Interviewer: The target is a TetR-like C-terminal domain-containing protein from Bacillales.

Target sequence: MLTTFSNSKSAKHILLCEEHIEVLRTLCESASELGFIEATLTWTEYFDRNYSFFSMMLASKGAPYFRNRFLNFLLDEFRHEVNVTAGINLGLNEEVIISFVASAYAGVVEWWFKNERPVTYQVLAEQLGTLLERNFKKKAAILL

Starting minibinder sequence: PELSEREQKAERDRRNNAQDERYVAGWIQAILEEGPRNGTLEEAREEAAEAQAAFEYVASRVWG

The two are predicted to dock like this:
Amino acid sequence: MLTTFSNSKSAKHILLCEEHIEVLRTLCESASELGFIEATLTWTEYFDRNYSFFSMMLASKGAPYFRNRFLNFLLDEFRHEVNVTAGINLGLNEEVIISFVASAYAGVVEWWFKNERPVTYQVLAEQLGTLLERNFKKKAAILL
Amino acid sequence: PELSEREQKAERDRRNNAQDERYVAGWIQAILEEGPRNGTLEEAREEAAEAQAAFEYVASRVWG
């Protein structure tokens, strides 16, 4: 059924958007034991490899849909991976911090696409990962 | 002790699905508004219908 949307560019884009989100989710699961820079690098490499699609989506009528899907994906991942109440953030509301981090991350990634990759994906990962390290701690891996 | 983790996730999923629906509706509106300029109205309606069907398929797999 889905592979038979032969003349609908928008239908194909909705489906591809979900396929990309699912790959990103799998990458996050695989990177759960890594530090922020290394985990971010798996993402920025994926974005670089698929630059044409993401750049096109962000310039299209589907951009609001894709932004919302990506933002909600980031909110979920930061809830699972980031200890937002530890250290310098003690006493701050968890949802405020998660929203802040996810929105900032999404905004920088969109800026990178819209400005035609003004830095390499490796530099992007290093910079974003460093900002996360300075402000947050990763949640400990669940040990059995 | 208010909402369980499962209940909190379900509430977020319902909210996220509603947001996705609104954005897809806006996308479909844009397809229909641009259709007369880019082709026939019939072609625009077909494009919109297929986009809606693709979203419904995705939503059923993601949100159940």

Designer: All structures and outcomes here are computed, not measured, with each effect drawn from comparing predicted interfaces.

Interviewer: True or false: p.Asp20Phe with p.Tyr57Ile would cost the binder some binding.

Designer: False; it is predicted to gain. In the binder's first helix, Asp20 hydrogen-bonds to target Asn68 and forms a salt bridge with Arg69. Phe20 gives up both bonds but still lies against target Tyr65 and Arg69. In the second helix, Ile57 meets target Leu15 as tyrosine did. These contacts don't explain the gain, and neither change can take sole credit. This mutant becomes the parent.

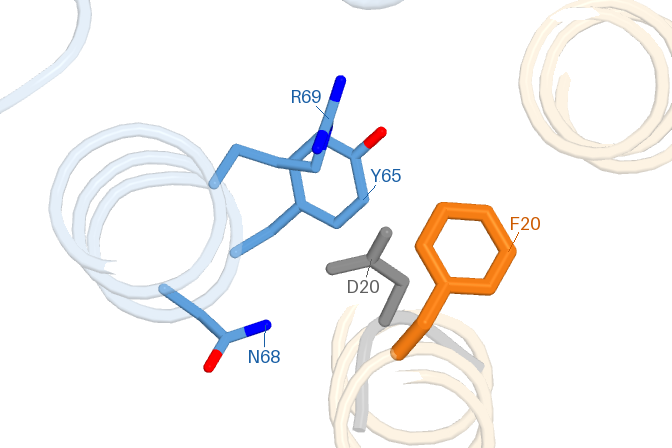
The p.Asp20Phe change, with the old side chain gray, the new one orange, and target Tyr65, Asn68 and Arg69 blue. In every panel, a dashed line is a polar contact in that particular model; the text follows the consensus of the predictions, so the two can differ.

Interviewer: Categorise p.Glu47Phe with p.Ala53Ile: affinity-enhancing, affinity-reducing or affinity-neutral.

Designer: Strongly affinity-reducing in the prediction, so the parent stays. Binder Glu47, in the second helix, hydrogen-bonds to target Ser10, while binder Ala53 has no consistent partner. The mutant cannot be placed reliably on the target. Phenylalanine's inability to make that bond is a plausible cause, though the bulkier Ile53 may contribute.

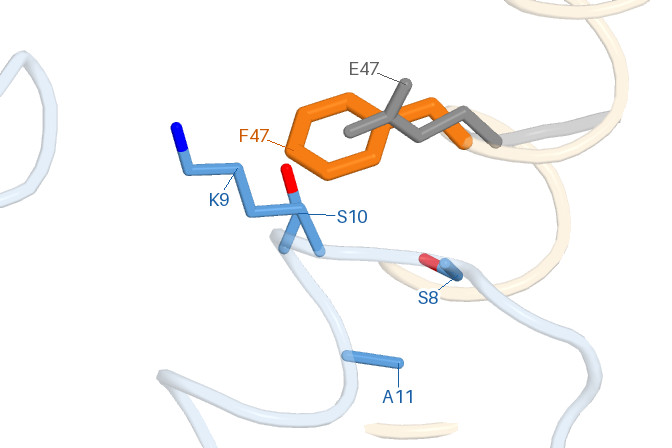
The p.Glu47Phe change laid onto the parent's pose, beside target Ser8, Lys9, Ser10 and Ala11.

Interviewer: Does the mutant with p.Phe20Leu, p.Ala30Ile and p.Ala54Glu enhance binding?

Designer: No, it greatly reduces predicted binding and is dropped. In the parent, Phe20 meets target Tyr65 and Arg69, Ala30 meets target Lys61, and Ala54 nestles among target Ala11, Ile14 and Leu15. No trustworthy arrangement emerges for the mutant. I suspect the long, charged glutamate suits that nonpolar patch poorly, but its effect isn't isolated.

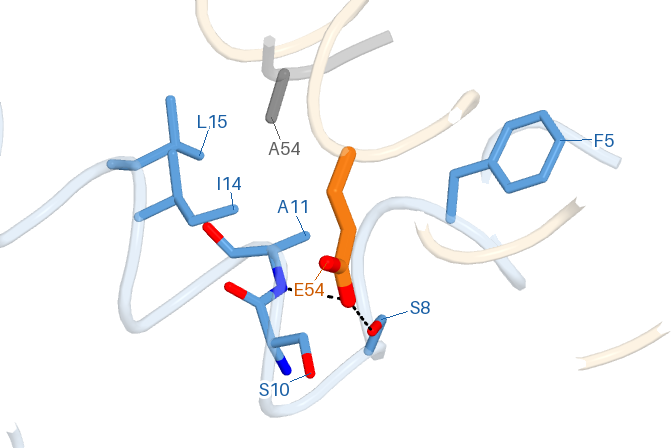
The p.Ala54Glu change among target Phe5, Ala11, Ile14 and Leu15.

Interviewer: Which direction does binding move with p.Arg6Glu, p.Phe20Asp and p.Trp63Tyr?

Designer: Upward, by prediction. The restored Asp20 keeps contact with target Tyr65 and regains its hydrogen bond to Asn68, while binder Gln19 bonds to target Asn72 again. Binder position 6 has no lasting contact either way, and Tyr63 only grazes target Arg69, where tryptophan had no regular partner. The recovered bonds may help, and the result casts doubt on Phe20 as the source of the earlier gain. All three changes carry forward.

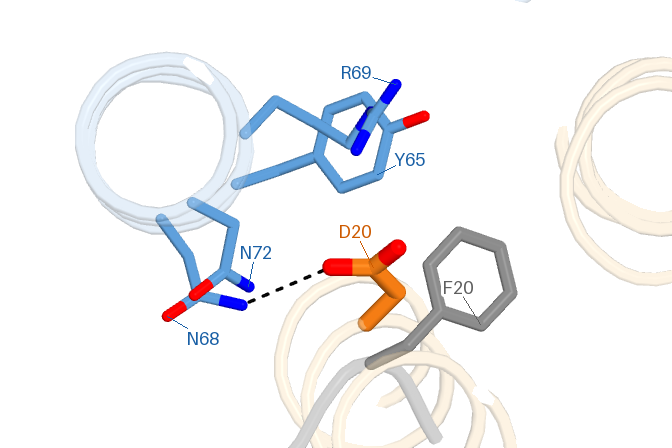
The p.Phe20Asp change beside target Tyr65, Asn68, Arg69 and Asn72.

Interviewer: Is p.Pro36Glu bad news for binding?

Designer: No, it's predicted to be good news, and it joins the parent. Neither residue holds a contact with the target, so the interface offers no explanation. The position lies late in the binder's first helix, and proline lacks the backbone hydrogen that helices use for bonding, so replacing it may steady the fold.

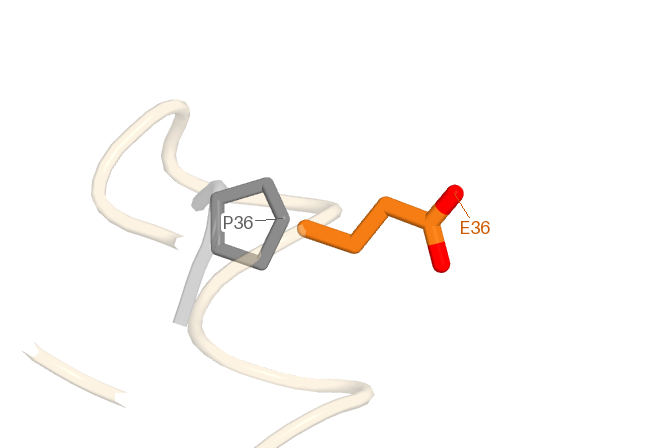
The p.Pro36Glu change, with no target residue near enough to draw.

Interviewer: Is p.Glu46Lys with p.Glu50Ser an upgrade?

Designer: No, more of a sidegrade in predicted binding, and the parent stands. Binder position 46 engages nothing on the target with either charge. Glu50 rests against target Phe5 and Ser8, and the shorter serine keeps only Phe5, which suggests its contact with Ser8 is dispensable.

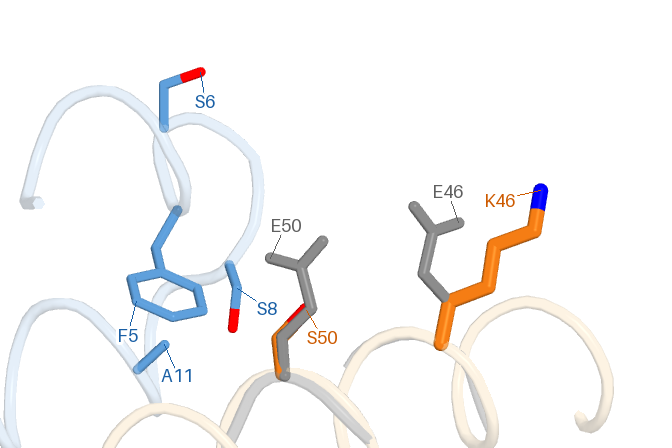
The p.Glu50Ser and p.Glu46Lys changes, with target Phe5, Ser6, Ser8 and Ala11.

Interviewer: True or false: p.Tyr23Ser with p.Ile31Trp would cost some binding.

Designer: True, predicted binding falls, so neither is kept. Binder Tyr23 spans target Pro64, Tyr65 and Asn68. Serine no longer reaches Asn68, and binder Asp20 loses its bond there too. Binder Ile31 skims target Ser10 and Lys61, whereas tryptophan skims only Ser10. Either the missing ring at 23 or the added bulk at 31 could be responsible.

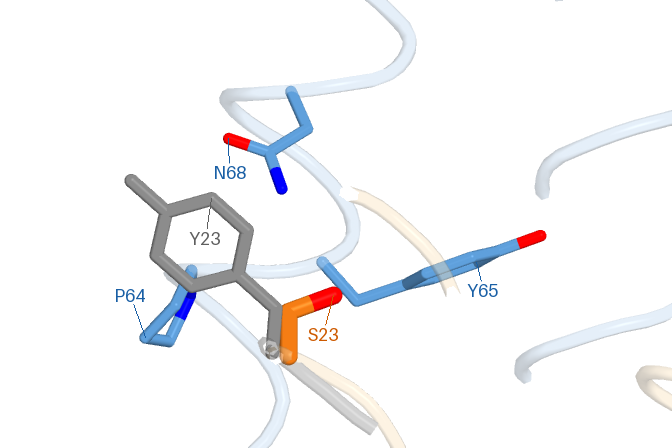
The p.Tyr23Ser change beside target Pro64, Tyr65 and Asn68.

Interviewer: How would you categorise p.Asn16Gln: enhancing, reducing or neutral?

Designer: Affinity-neutral, as modelled. Both amides lie against target Asn72, so the extra length seems tolerated. New polar contacts appear elsewhere, including a salt bridge from binder Asp20 to target Arg69, yet bring no clear benefit. The parent keeps Asn16.

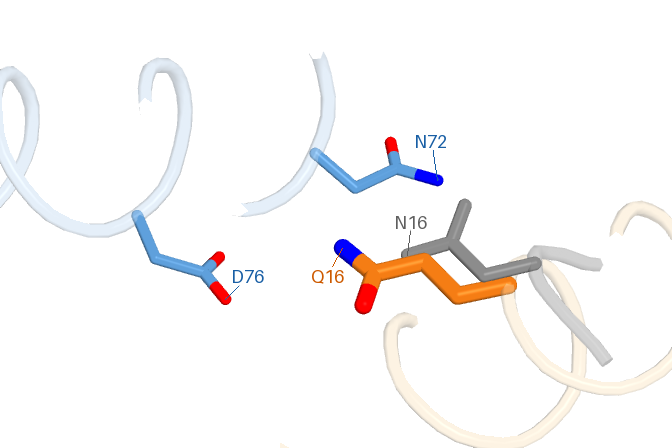
The p.Asn16Gln change near target Asn72 and Asp76.

Interviewer: Does the p.Tyr63Arg mutant enhance binding?

Designer: No, it reduces computed binding. Near the binder's end, Tyr63 only brushes target Arg69. Arginine forms a salt bridge with target Glu22 but also comes close to target Arg25. Repulsion between the positive charges may outweigh the new pairing. Tyr63 stays.

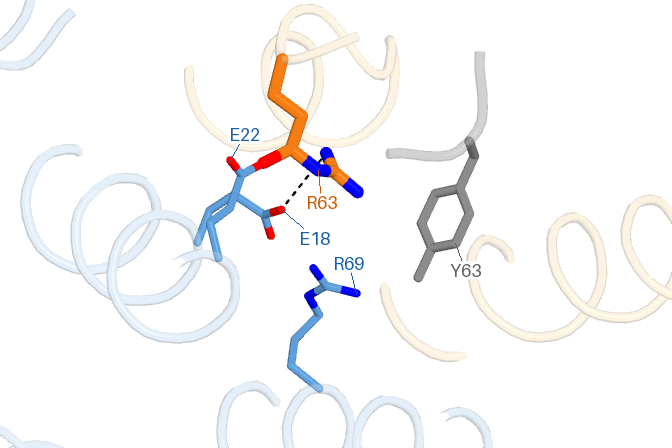
The p.Tyr63Arg change, with the parent laid onto the new pose, near target Glu18, Glu22 and Arg69.

Interviewer: Which way does binding move with p.Arg12Tyr, p.Asp20His and p.Ala51Ser?

Designer: Downward in the prediction, so the parent remains. Binder Tyr12 looks helpful, replacing a like-charge encounter with target Arg79 by hydrogen bonds to Asp76 and Arg79. But His20, while still against target Tyr65, loses the bond to Asn68. Ser51 keeps alanine's faint contacts, bringing a hydroxyl near the target's nonpolar Ala11 and Ile14. Either could offset a benefit at 12, but the three effects can't be separated.

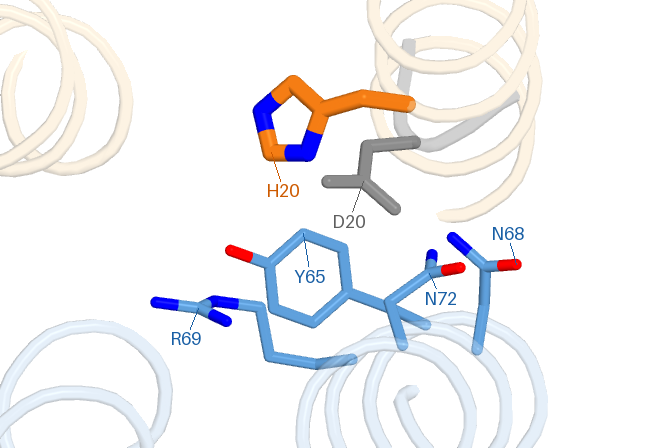
The p.Asp20His change beside target Tyr65, Asn68, Arg69 and Asn72.

Interviewer: Are p.Tyr23Gln, p.Asn38Leu and p.Ile57Tyr together bad news?

Designer: No, neither good nor bad for predicted binding, and none is adopted. Binder Gln23 holds target Pro64 and Tyr65 but lets go of Asn68. Position 57 trades target Phe5 for Met1 and Leu15, and position 38 stays out of the interface. So a ring at 23 may not be essential, unless the other changes compensate.

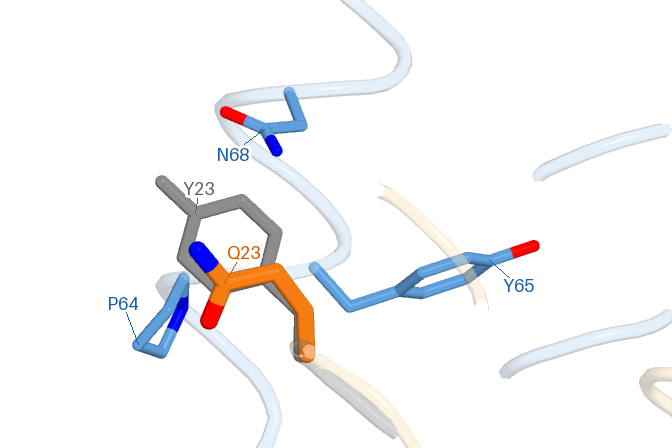
The p.Tyr23Gln change beside target Pro64, Tyr65 and Asn68.

Interviewer: Is p.Glu34Gln an upgrade?

Designer: No, a predicted sidegrade. Binder Glu34 forms a salt bridge with target Lys61, and glutamine stays against that lysine with a hydrogen bond instead. A neutral polar partner apparently serves about as well. The parent retains Glu34.

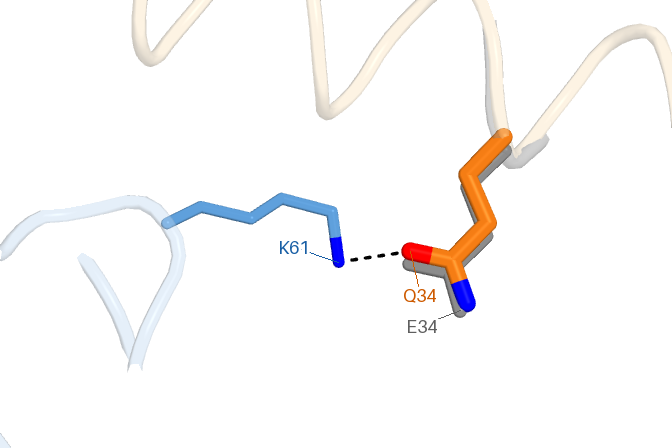
The p.Glu34Gln change next to target Lys61.

Interviewer: True or false: combining p.Gln19Asn, p.Ala30Tyr and p.Ile31Glu would cost binding.

Designer: True, some modelled binding is lost, and the mutant is set aside. Binder Asn19 retains a glancing contact with target Asn68 but not Asn72. Tyr30 lies on target Lys61 as alanine did, and Glu31 turns a marginal contact with target Ser10 into a hydrogen bond. Meanwhile, binder Glu34 leaves Lys61, and binder Glu47 no longer sits snugly against Ser10. The newcomers may be displacing established partners.

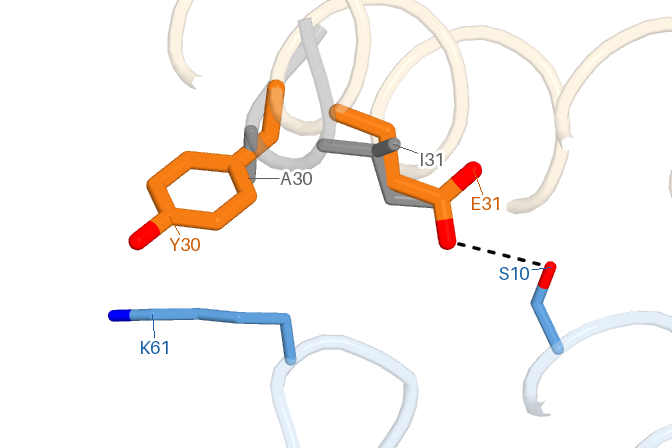
The p.Ala30Tyr and p.Ile31Glu changes near target Ser10 and Lys61.

Interviewer: Categorise the effect of p.Asn16Asp on affinity.

Designer: Neutral, by prediction. Aspartate has looser contact with target Asn72 than asparagine does, while binder Tyr63 picks up a hydrogen bond to target Arg69. Position 16 again seems tolerant of similar polar residues, and the parent is unchanged.

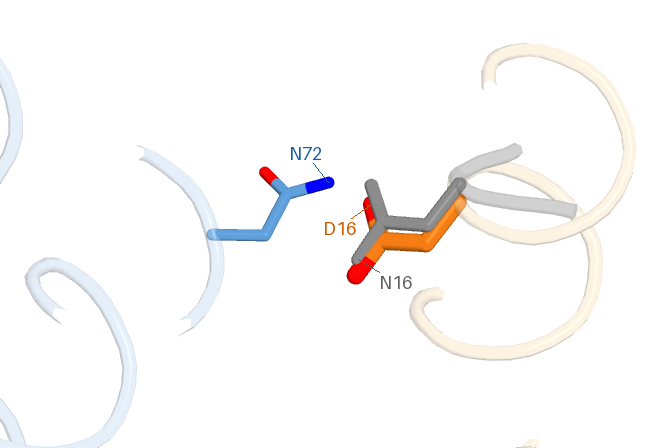
The p.Asn16Asp change next to target Asn72.

Interviewer: Does p.Glu50Met enhance binding?

Designer: No, expected binding is essentially unaltered, so Glu50 stays. Methionine covers target Phe5 and Ser8 just as glutamate does. Together with the serine mutant, this suggests that binder position 50 doesn't need a charge.

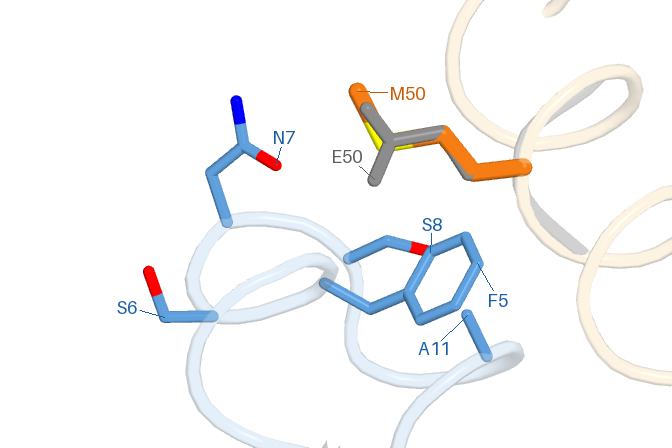
The p.Glu50Met change near target Phe5, Ser8 and Ala11.

Interviewer: Where does binding go with p.Asp20Thr and p.Glu47Ser?

Designer: Sharply downward in the prediction, and both are discarded. Binder Thr20 preserves the contact with target Tyr65 and the bond to Asn68. The parent's Glu47 hydrogen-bonds to target Ser8 and Ser10 and to the backbone of Lys9 and Ser10, whereas serine reaches only Ser8. Losing that network is the likelier cause, consistent with the Phe47 mutant, though position 47 never changes alone.

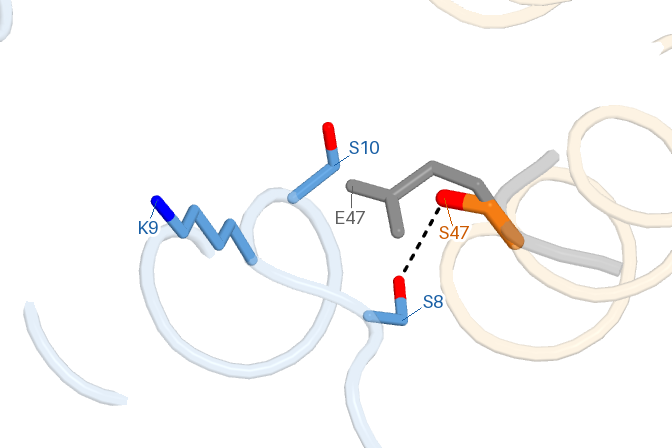
The p.Glu47Ser change beside target Ser8, Lys9 and Ser10.

Interviewer: Is p.Val24Phe with p.Asn38Leu bad news?

Designer: No, predicted binding is neither better nor worse. Binder Val24 touches target Tyr65, and phenylalanine extends to Ile14 as well, while position 38 still has no partner. There seems to be room for a ring but no reward for it, so the parent stays.

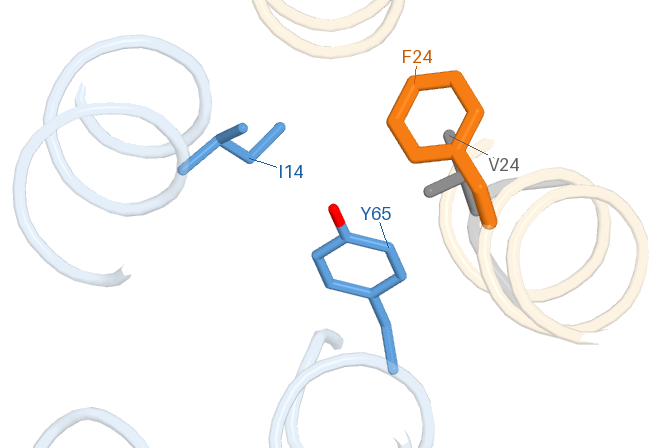
The p.Val24Phe change beside target Ile14 and Tyr65.

Interviewer: Which design is best overall?

Designer: The current parent, which differs from the start by p.Arg6Glu, p.Pro36Glu, p.Tyr57Ile and p.Trp63Tyr. Its predicted binding is far better, and its interface is modelled with confidence. Only p.Pro36Glu shows its benefit in isolation.

Its sequence: PELSEEEQKAERDRRNNAQDERYVAGWIQAILEEGERNGTLEEAREEAAEAQAAFEIVASRVYG

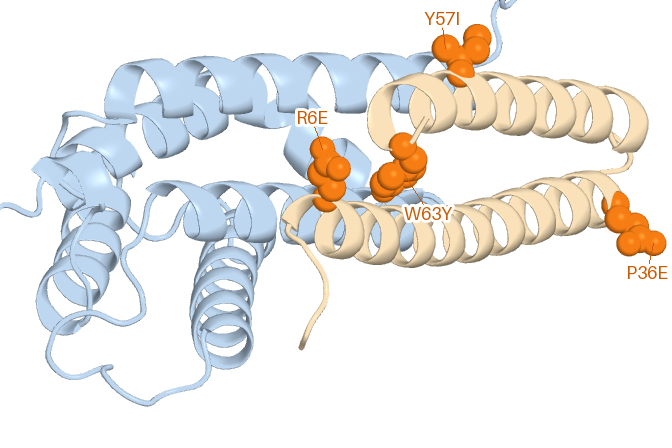
The whole final complex, with the target pale blue, the binder pale orange and side chains that differ from the start as orange spheres.

Interviewer: What does this target want from a binder?

Designer: On the binder's second helix, the predictions favor glutamate at 47, long enough to bond with target Ser8, Lys9 and Ser10 where a helix begins. They also favor a small nonpolar residue at 54, facing target Phe5, Ala11, Ile14 and Leu15. Every severe predicted loss involves one of these positions, though always alongside other changes.

On the first helix, the favored design sets Trp27, which is never varied, among target Ile14, Lys61, Tyr65 and Phe66. Binder Asp20, Tyr23 and Val24 gather around Tyr65, with Asp20 bonding to target Asn68, and a polar residue at 34 partners target Lys61. Binder positions 16 and 50 are more forgiving.

The predictions argue against proline at 36 and arginine at 63. Less directly, they discourage replacing Glu47, putting charge at 54 or crowding positions 30 and 31. They favor preserving the existing network, since an extra salt bridge or hydrogen bond often brings no predicted gain.